# Design review: a minibinder against a bacterial URO-D domain protein

The target was a bacterial uroporphyrinogen decarboxylase (URO-D) domain-containing protein.

Target sequence: MSWDVSLYKFTRRYSNIQEIPGVEQPYPPGPLSEVQTAVSDVFPGTNWNAPVWGIYDSEFGSIEFNVGKDDLVPSLALHVRASNAIVGGILRLCERLGCQAIDISDSSFLDQCEHPAAGLERWREYRDQVIERLGANCFKLFCFESLYALGIESRQ

Starting binder sequence: NFKEFILLQRDFHNFNKLFIFSLAAIIADDDDDSEEKLKKLFEKYEKIHPYFQSLFKKFKRERQQQQ

Backbone model:
């Protein structure tokens, strides 16, 4: 369980999800090596030893970058467990890749929000309430049940 | 289309959050009818999508391993 943000490269910059034409298909941000370099420049020390995932760990918390298995990256999925301080980095990554960031929980565009970290703050409040009731050990169980895996089955 | 895909992801993400929060509340209460409440919770969500049946099996397996 994490604050989930997806990065997509569109034909132009949009203000909200309703503006996107029904026929829109996002462009790839770039080849795998270029995407990995961009991520590591913004988030130094990101570990790319796993074939699908970049893992950033710092004093601010963690980000898992899912860039897929393809040589040409179709989009980025970010799983965030961090303080507000990393949101500026997400926005810098978007500018570098020519992407916009979408908060999965409400479909808002981070670069169009007065408070881009508001969704992350709500996720931390939710996490704290769950941990208070379920305990940290059981909460870790749902950290392994990635939304990505569940979302794939529900998409069918 | 892409827009519909994003809105579906949002809806499913929030269903999962609500489900986990409901489950956490039942576990925290730990009263005499907690098992019945768990069954009713999973039955409700299985009617929405059969995936929640497989999730219930995973949850039971993980709790059994924590013995």
């Amino acid at each position: 369980m994490s604050w989930d943000v997806s990065l997509y490269k569109f034909t132009r910059r949009y203000s909200n999800i309703q503006e996107i034409p029904g026929v829109e298909q996002p462009y790839p941000p770039g080849p795998l090596s270029e995407v990995q370099t961009a991520v590591s420049d913004v988030f130094p020390g990101t570990n790319w030893n796993a074939p699908v995932w970049g893992i950033y760990d710092s004093e601010f918390g963690s980000i898992e970058f899912n860039v897929g298995k393809d040589d040409l990256v179709p989009s980025l999925a970010l799983h965030v467990r961090a303080s507000n301080a990393i949101v500026g980095g997400i926005l810098r990554l978007c500018e570098r890749l020519g992407c916009q960031a979408i908060d999965i929980s409400d479909s808002s565009f981070l670069d169009q929000c007065e408070h881009p970290a508001a969704g992350l703050e709500r996720w931390r409040e939710y996490r704290d309430q769950v941990i208070e009731r379920l305990g940290a050990n059981c909460f870790k169980l749902f950290c392994f049940e990635s939304l990505y895996a569940l979302g794939i089955e529900s998409r069918q | 289309n892409f827009k519909e895909f994003i809105l579906l992801q949002r809806d499913f993400h929030n269903f999962n959050k609500l489900f986990i929060f409901s489950l956490a509340a039942i576990i925290a209460d730990d009263d005499d009818d907690s098992e019945e409440k768990l069954k009713k919770l999973f039955e409700k969500y299985e009617k929405i999508h059969p995936y929640f049946q497989s999730l219930f099996k995973k949850f039971k397996r993980e709790r059994q391993q924590q013995q």

All structures here were computed rather than measured, so every effect on binding is a prediction.

## 1. K3R

Binder K3, near the start of helix 1, lay against target I17 and hydrogen-bonded to the backbone of target I20. With arginine in its place, the variant was neither a better nor a poorer predicted binder. R3 made the same contacts, suggesting that either long, positively charged side chain suited the site. The starting design remained the running best.

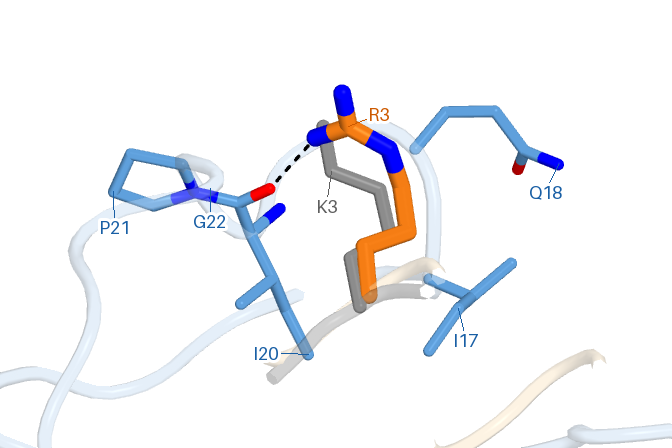
K3R beside target I17 and I20, with the old side chain gray, the new one orange and target residues blue. Dashes in these pictures mark polar contacts in a single prediction; the text goes by what most predictions agree on, which may be fewer bonds.

## 2. K3T, K17I and F59W

K3T shortened the lysine at target I17 and I20. K17I replaced another that touched target M1 and Y126, while F59W enlarged a helix 2 residue resting on target L141. The result was a far poorer predicted binder and was dropped. T3 lost the hydrogen bond to target I20, binder I17 kept target Y126 but not M1, and W59 had no lasting contact. Binder F21 and E62 also lost contacts. These losses probably added up, though no edit could be singled out.

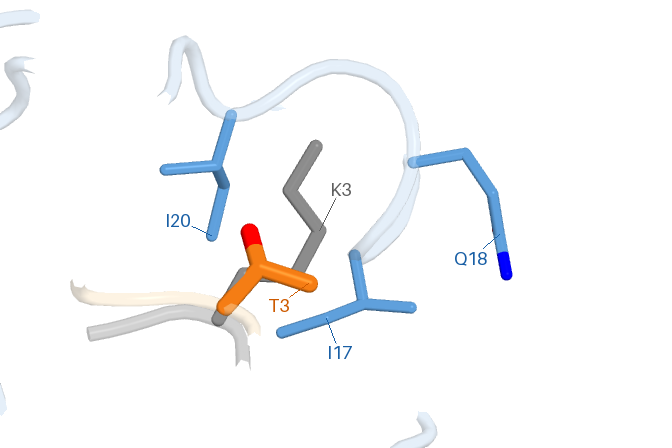
K3T with target I17, Q18 and I20.

## 3. K3R, F5Y and F21L

K3R was combined with edits to two helix 1 phenylalanines: F5 grazed target Y8, and F21 lay against target Y126, Q129 and R133. Predicted binding was essentially unchanged, so the running best stood. R3 added target Q18, Y5 brushed target Y8 and I152, and L21 only skimmed the target helix. Small gains and losses may have cancelled.

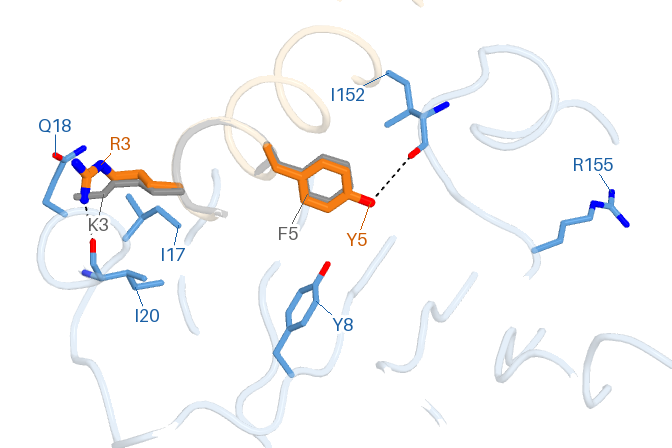
K3R and F5Y with target Y8, I17, Q18, I20 and I152.

## 4. Q9R

Arginine replaced binder Q9, which rested on target I104. This gave a comparable predicted binder and was not kept. R9 retained that contact, reached target I152 and hydrogen-bonded to the target strand at S6 and Y8, while binder F2 gained target I102. The cost of ordering and partly burying a charged side chain may have offset the new bonds.

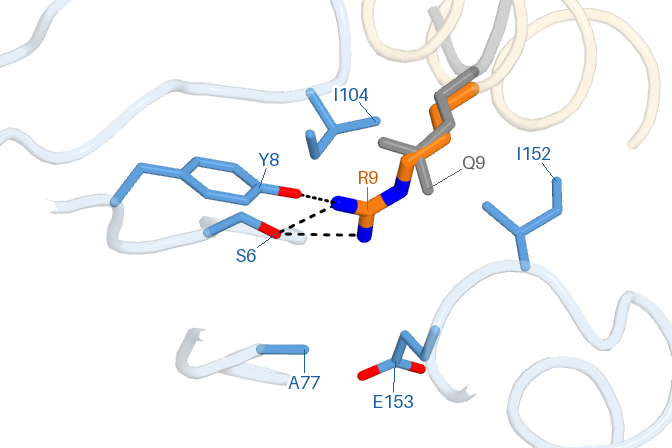
Q9R among target S6, Y8, I104 and I152.

## 5. F5T

Binder F5, in glancing contact with target Y8, became a small, polar threonine. As a predicted binder, the variant was about level with the running best, which stayed in place. T5 had no persistent target contact, and binder F2 picked up target E24. The ring at position 5 apparently contributed little.

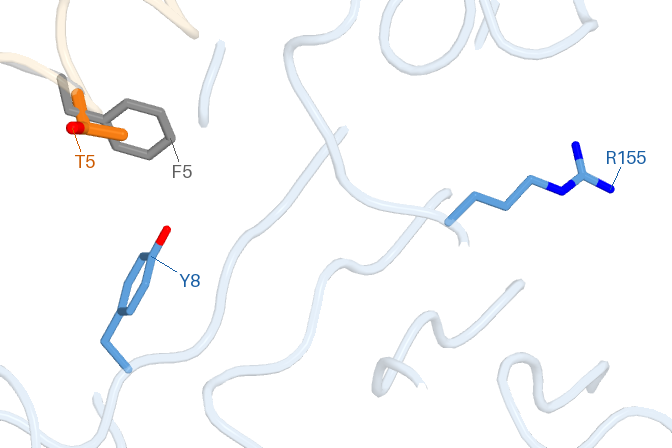
F5T near target Y8 and R155.

## 6. I6W

Binder I6 sat against target Y8 and I17, and this edit introduced a much larger tryptophan. The variant was a similar predicted binder and was not adopted. W6 kept both partners, added target S6, I102, D103 and I104, and hydrogen-bonded to target S107. Binder H13 gained a hydrogen bond to target S105, but binder R10 lost target S105 and D106. The indole may have won its contacts at the arginine's expense.

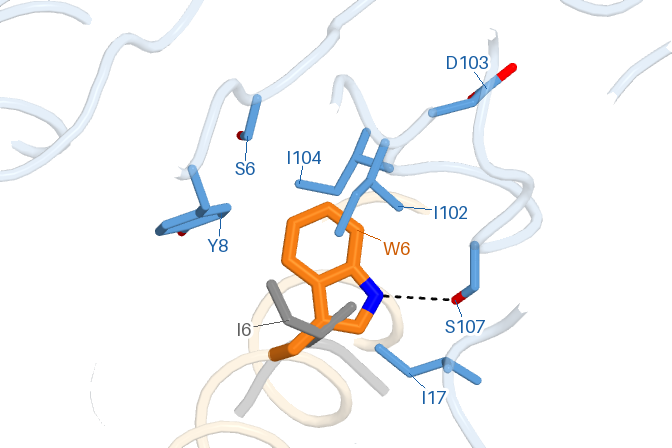
I6W with target Y8, I17, I102, I104 and S107.

## 7. R10L

Binder R10 lay along the target loop formed by I104, S105 and D106. Changing it to leucine produced a far poorer predicted binder, which was discarded. The variant could not be placed reliably on the target, leaving no new contacts to inspect. A short hydrocarbon plausibly lacked both the reach and the positive charge that suited arginine beside acidic target D106.

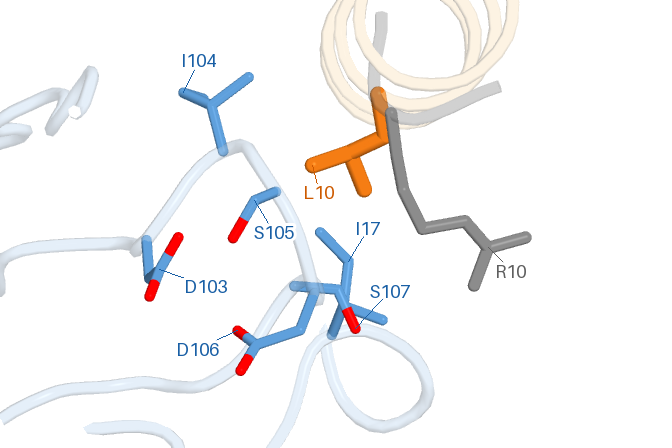
R10L with target I104, S105 and D106.

## 8. N1R, I6T and H13F

Before these edits, the binder's terminal N1 touched target G22, its I6 met target Y8 and I17, and its H13 lay on target D4, I104 and S105. Together the edits made a poorer predicted binder and were set aside. R1 only grazed target G22, T6 exchanged target Y8 for I102, and F13 added target M1. Less hydrophobic bulk at position 6, or a nonpolar ring beside target D4, could have been responsible; neither was tested alone.

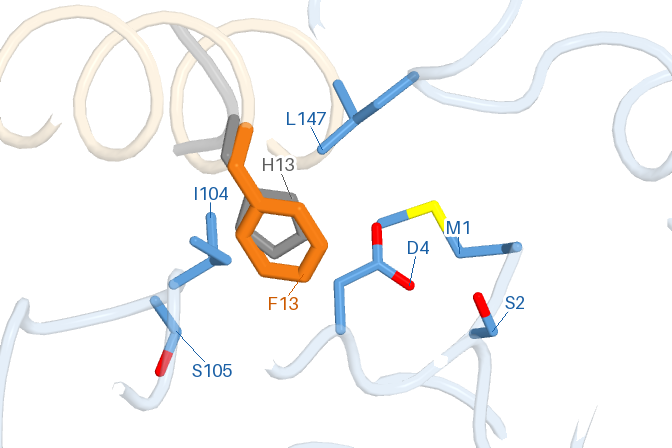
H13F with target M1, D4, I104 and S105.

## 9. L7Q, R10Y and K17V

This variant changed three helix 1 residues: L7, which brushed target I17 and S107; R10, on the target's I104–D106 loop; and K17, against target M1 and Y126. It was a far poorer predicted binder than the starting design, which remained the running best. No dependable bound arrangement emerged. Given the R10L result, losing the arginine was a likely cause, although the other edits may have contributed.

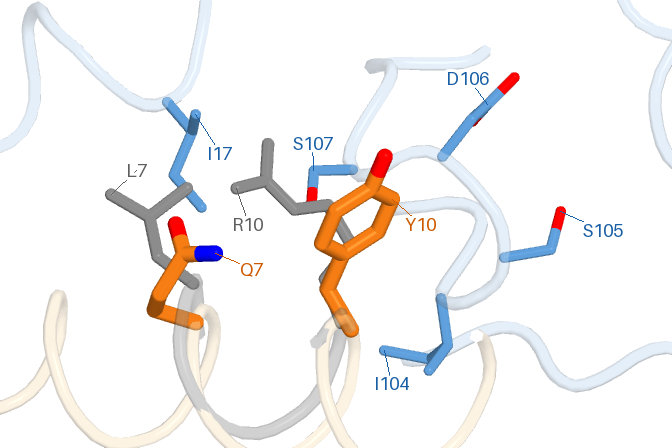
R10Y and L7Q with target I17 and I104–S107.

## 10. R10E

Glutamate reversed the charge of binder R10, the partner of target I104, S105 and D106. A poorer predicted binder resulted, and the edit was rejected. E10 gave up target I104 but hydrogen-bonded to target S107. The binder shifted, its F2, I6 and F21 each losing a contact while its Q9 gained a hydrogen bond to target Y8. A shorter, negative side chain probably fitted less well beside target D106.

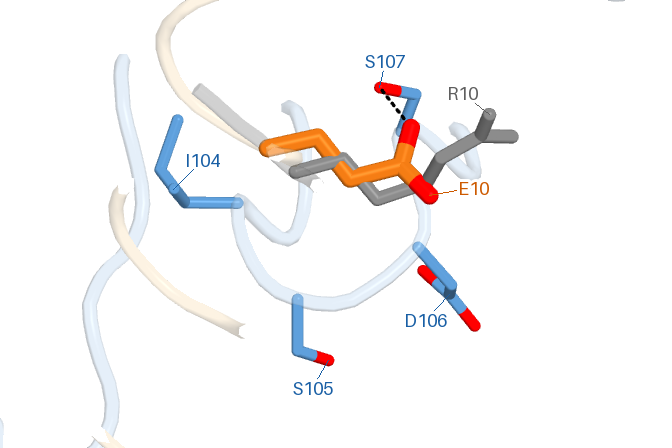
R10E with target I104, S105, D106 and S107.

## 11. F21M

Binder F21 faced a target helix at Y126, Q129 and R133. Replacing its ring with methionine made a better predicted binder, which became the running best. M21 kept those partners and added target V130, although binder E62 lost target L141. A flexible, unbranched hydrophobic chain seemed to follow this surface more closely than rigid phenylalanine or the branched leucine of variant 3.

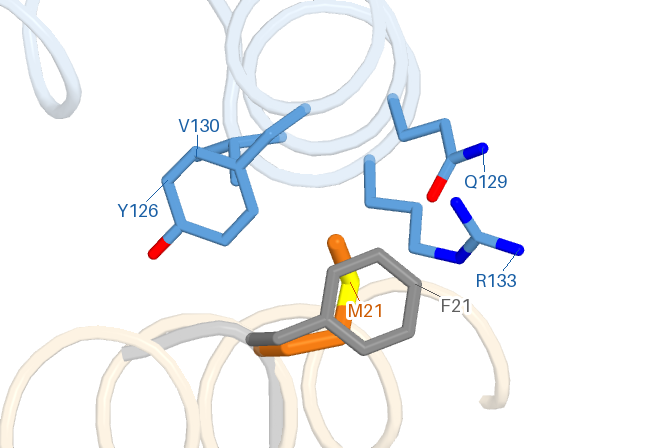
F21M with target Y126, Q129, V130 and R133.

## 12. K3R, N14H and Q66N

In the running best, now carrying M21, K3 touched target I17 and I20, N14 hydrogen-bonded to the backbone of target S105, and Q66 in helix 2 had no regular partner. Editing all three gave a poorer predicted binder, which was not kept. R3 held the hydrogen bond to target I20 and N66 grazed target N137, but H14 lost its hold on the target. The binder moved, shedding interactions at its H13, K17 and M21. Because K3R had been neutral earlier, N14H was the likeliest cause, though it was not isolated.

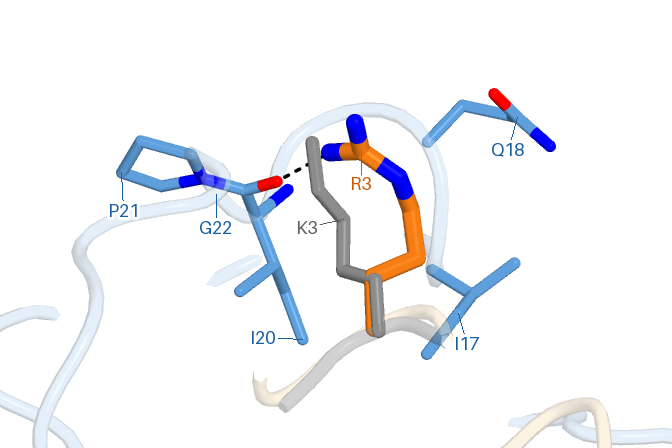
K3R with target I17, Q18 and I20–G22.

## 13. K3W

Tryptophan replaced binder K3, which touched target I17 and I20 and hydrogen-bonded to the latter's backbone. The variant was a poorer predicted binder and was dropped. W3 retained only target I17. Along with the tolerance of arginine, this suggested that a slender, flexible, positive side chain reached the target loop at I20 more readily than a bulky ring.

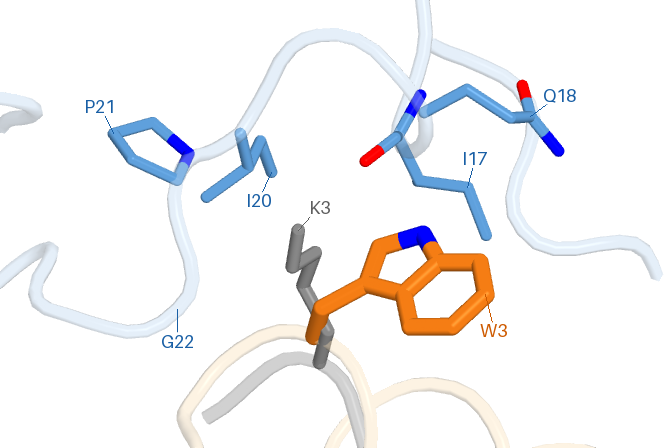
K3W with target I17, Q18 and I20–G22.

## 14. R10Y

Here tyrosine alone was substituted for binder R10, on target I104, S105 and D106. Compared with the running best, this was a far poorer predicted binder, and it went no further. Its position on the target was too uncertain to describe. With leucine, glutamate and tyrosine all falling short, the loop appeared to prefer arginine's combination of length, flexibility and positive charge.

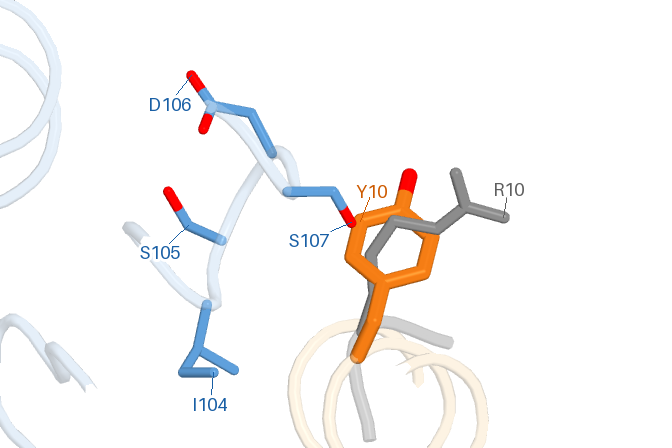
R10Y with target I104, S105, D106 and S107.

## 15. N1L, F5V and I6V

Binder N1 lightly touched target G22 and Q25, and binder F5 grazed target Y8. Binder I6 was more firmly seated, on target Y8, I17 and I102. The three edits yielded a poorer predicted binder and were not carried forward. L1 stayed peripheral, V5 made no lasting contact, and V6 kept only target I17. The binder shifted, its F2 losing target I20 and its Q9 losing target I104. Since F5T had been tolerated, reduced bulk at position 6 was a plausible but unproven cause.

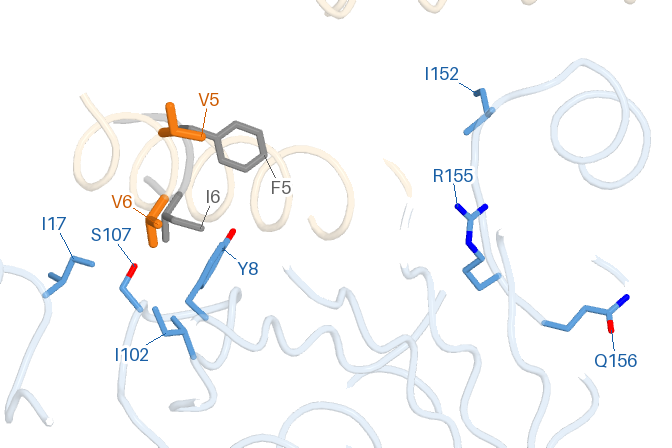
I6V and F5V with target Y8, I17, I102 and I152.

## 16. H13Y, K17Q and Q53M

In the running best, H13 hydrogen-bonded to target D4 and lay against target I104 and S105. Binder K17 touched target M1 and Y126, while Q53 in helix 2 had no stable contact. This combination was a better predicted binder and became the running best.

Y13 kept the histidine's packing partners but hydrogen-bonded to the backbone of target S2 instead. Q17 retained target Y126, including the hydrogen bond through its own backbone, but lost target M1; M53 remained unengaged. As the binder shifted, its F2 gained target E24 and its Q9 bonded to target Y8, while its F2, I6 and I20 each lost a contact. Tyrosine's longer polar reach may have helped, but the edits were not separated.

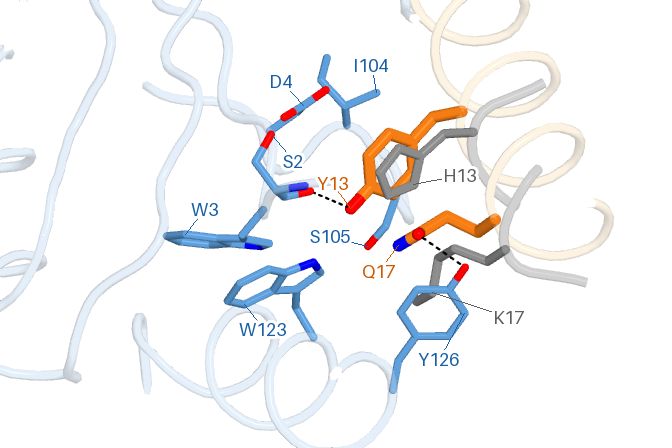
H13Y and K17Q with target S2, D4, I104, S105 and Y126.

## 17. K3R, F5H and I48K

Binder K3 now rested on target I17 and I20 without its earlier hydrogen bond. Binder F5 still grazed target Y8, and I48 in helix 2 had no consistent target partner. The edited design was a poorer predicted binder, so the running best stood. R3 bonded to the backbone of target I20, and H5 remained marginal. A shift added contacts at binder N1, F2 and I6, but removed hydrogen bonds to target Y8 and Q25 and parted binder M21 from target R133. I48K might have disturbed the binder's own helix packing, though the contacts could not establish this.

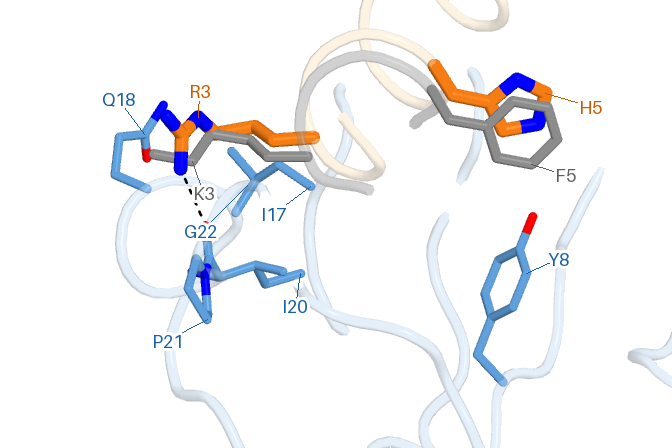
K3R and F5H with target Y8, I17, I20 and G22.

## 18. F12N

Binder F12 in helix 1 had touched target L150 in the starting design but had no persistent contact in the running best. With asparagine there, the variant was a poorer predicted binder and was not kept. N12 also made no regular contact, yet the binder moved: its N1, F2 and I6 gained contacts, while its K3 lost target I20 and its Q9 lost target Y8 and I104. Direct contacts at position 12 did not explain the result. Asparagine's low helix propensity may have unsettled helix 1.

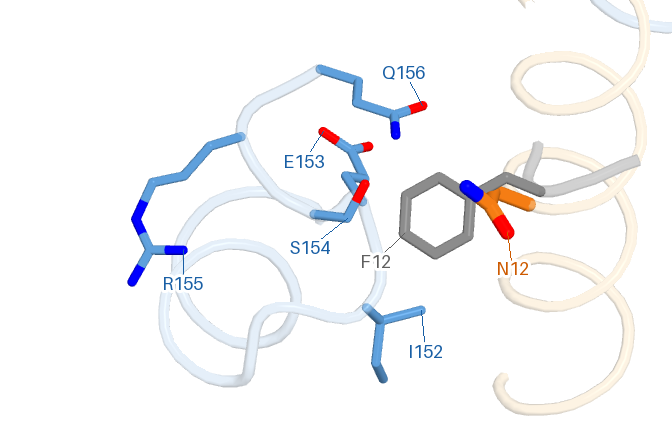
F12N with target I152–Q156.

## The best design and what the predictions favored

Variant 16 was the best overall. Carrying H13Y, K17Q, F21M and Q53M, it was a far better predicted binder than the starting design, with a confidently modelled interface.

Final binder sequence: NFKEFILLQRDFYNFNQLFIMSLAAIIADDDDDSEEKLKKLFEKYEKIHPYFMSLFKKFKRERQQQQ

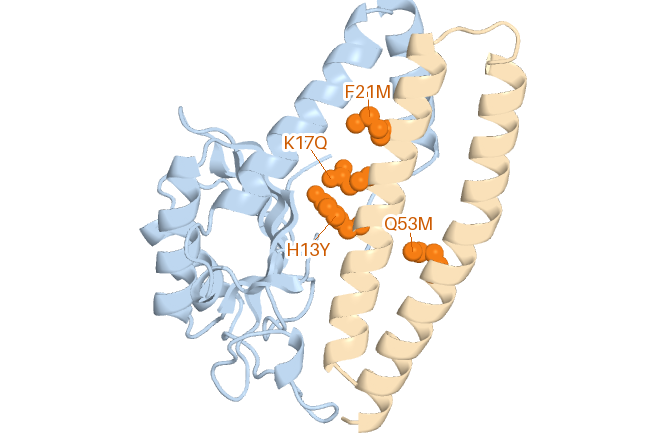
The whole final complex, with the target pale blue, the binder pale orange and side chains that differ from the start as orange spheres.

Binder helix 1 carried most of the interface. At its centre, the predictions favored arginine at position 10 against the target's I104–D106 loop, flanked by binder Q9 and N14, which hydrogen-bonded to target Y8 and S105. Tyrosine at 13 and glutamine at 17 were favored as part of a set with M53.

Near the binder's N-terminus, F2, never edited, lay against target Y8, F10, E24 and P26. Position 3 suited lysine or arginine, and position 6 appeared to need a hydrophobic side chain at least as large as isoleucine. Farther along, methionine was favored at 21, where it joined binder I20, A24, I27 and A28 against the target's Y126–L134 helix. Binder D30 formed a salt bridge with target K140, and binder Q66 hydrogen-bonded to target Q25.

Position 5 was tolerant, and extra contacts from W6 or R9 brought no predicted gain. The predictions argued most strongly against replacing binder R10, and also against tryptophan at 3 and asparagine at 12. Less certainly, since these edits came in combinations, they disfavored shrinking binder I6 or giving up binder N14.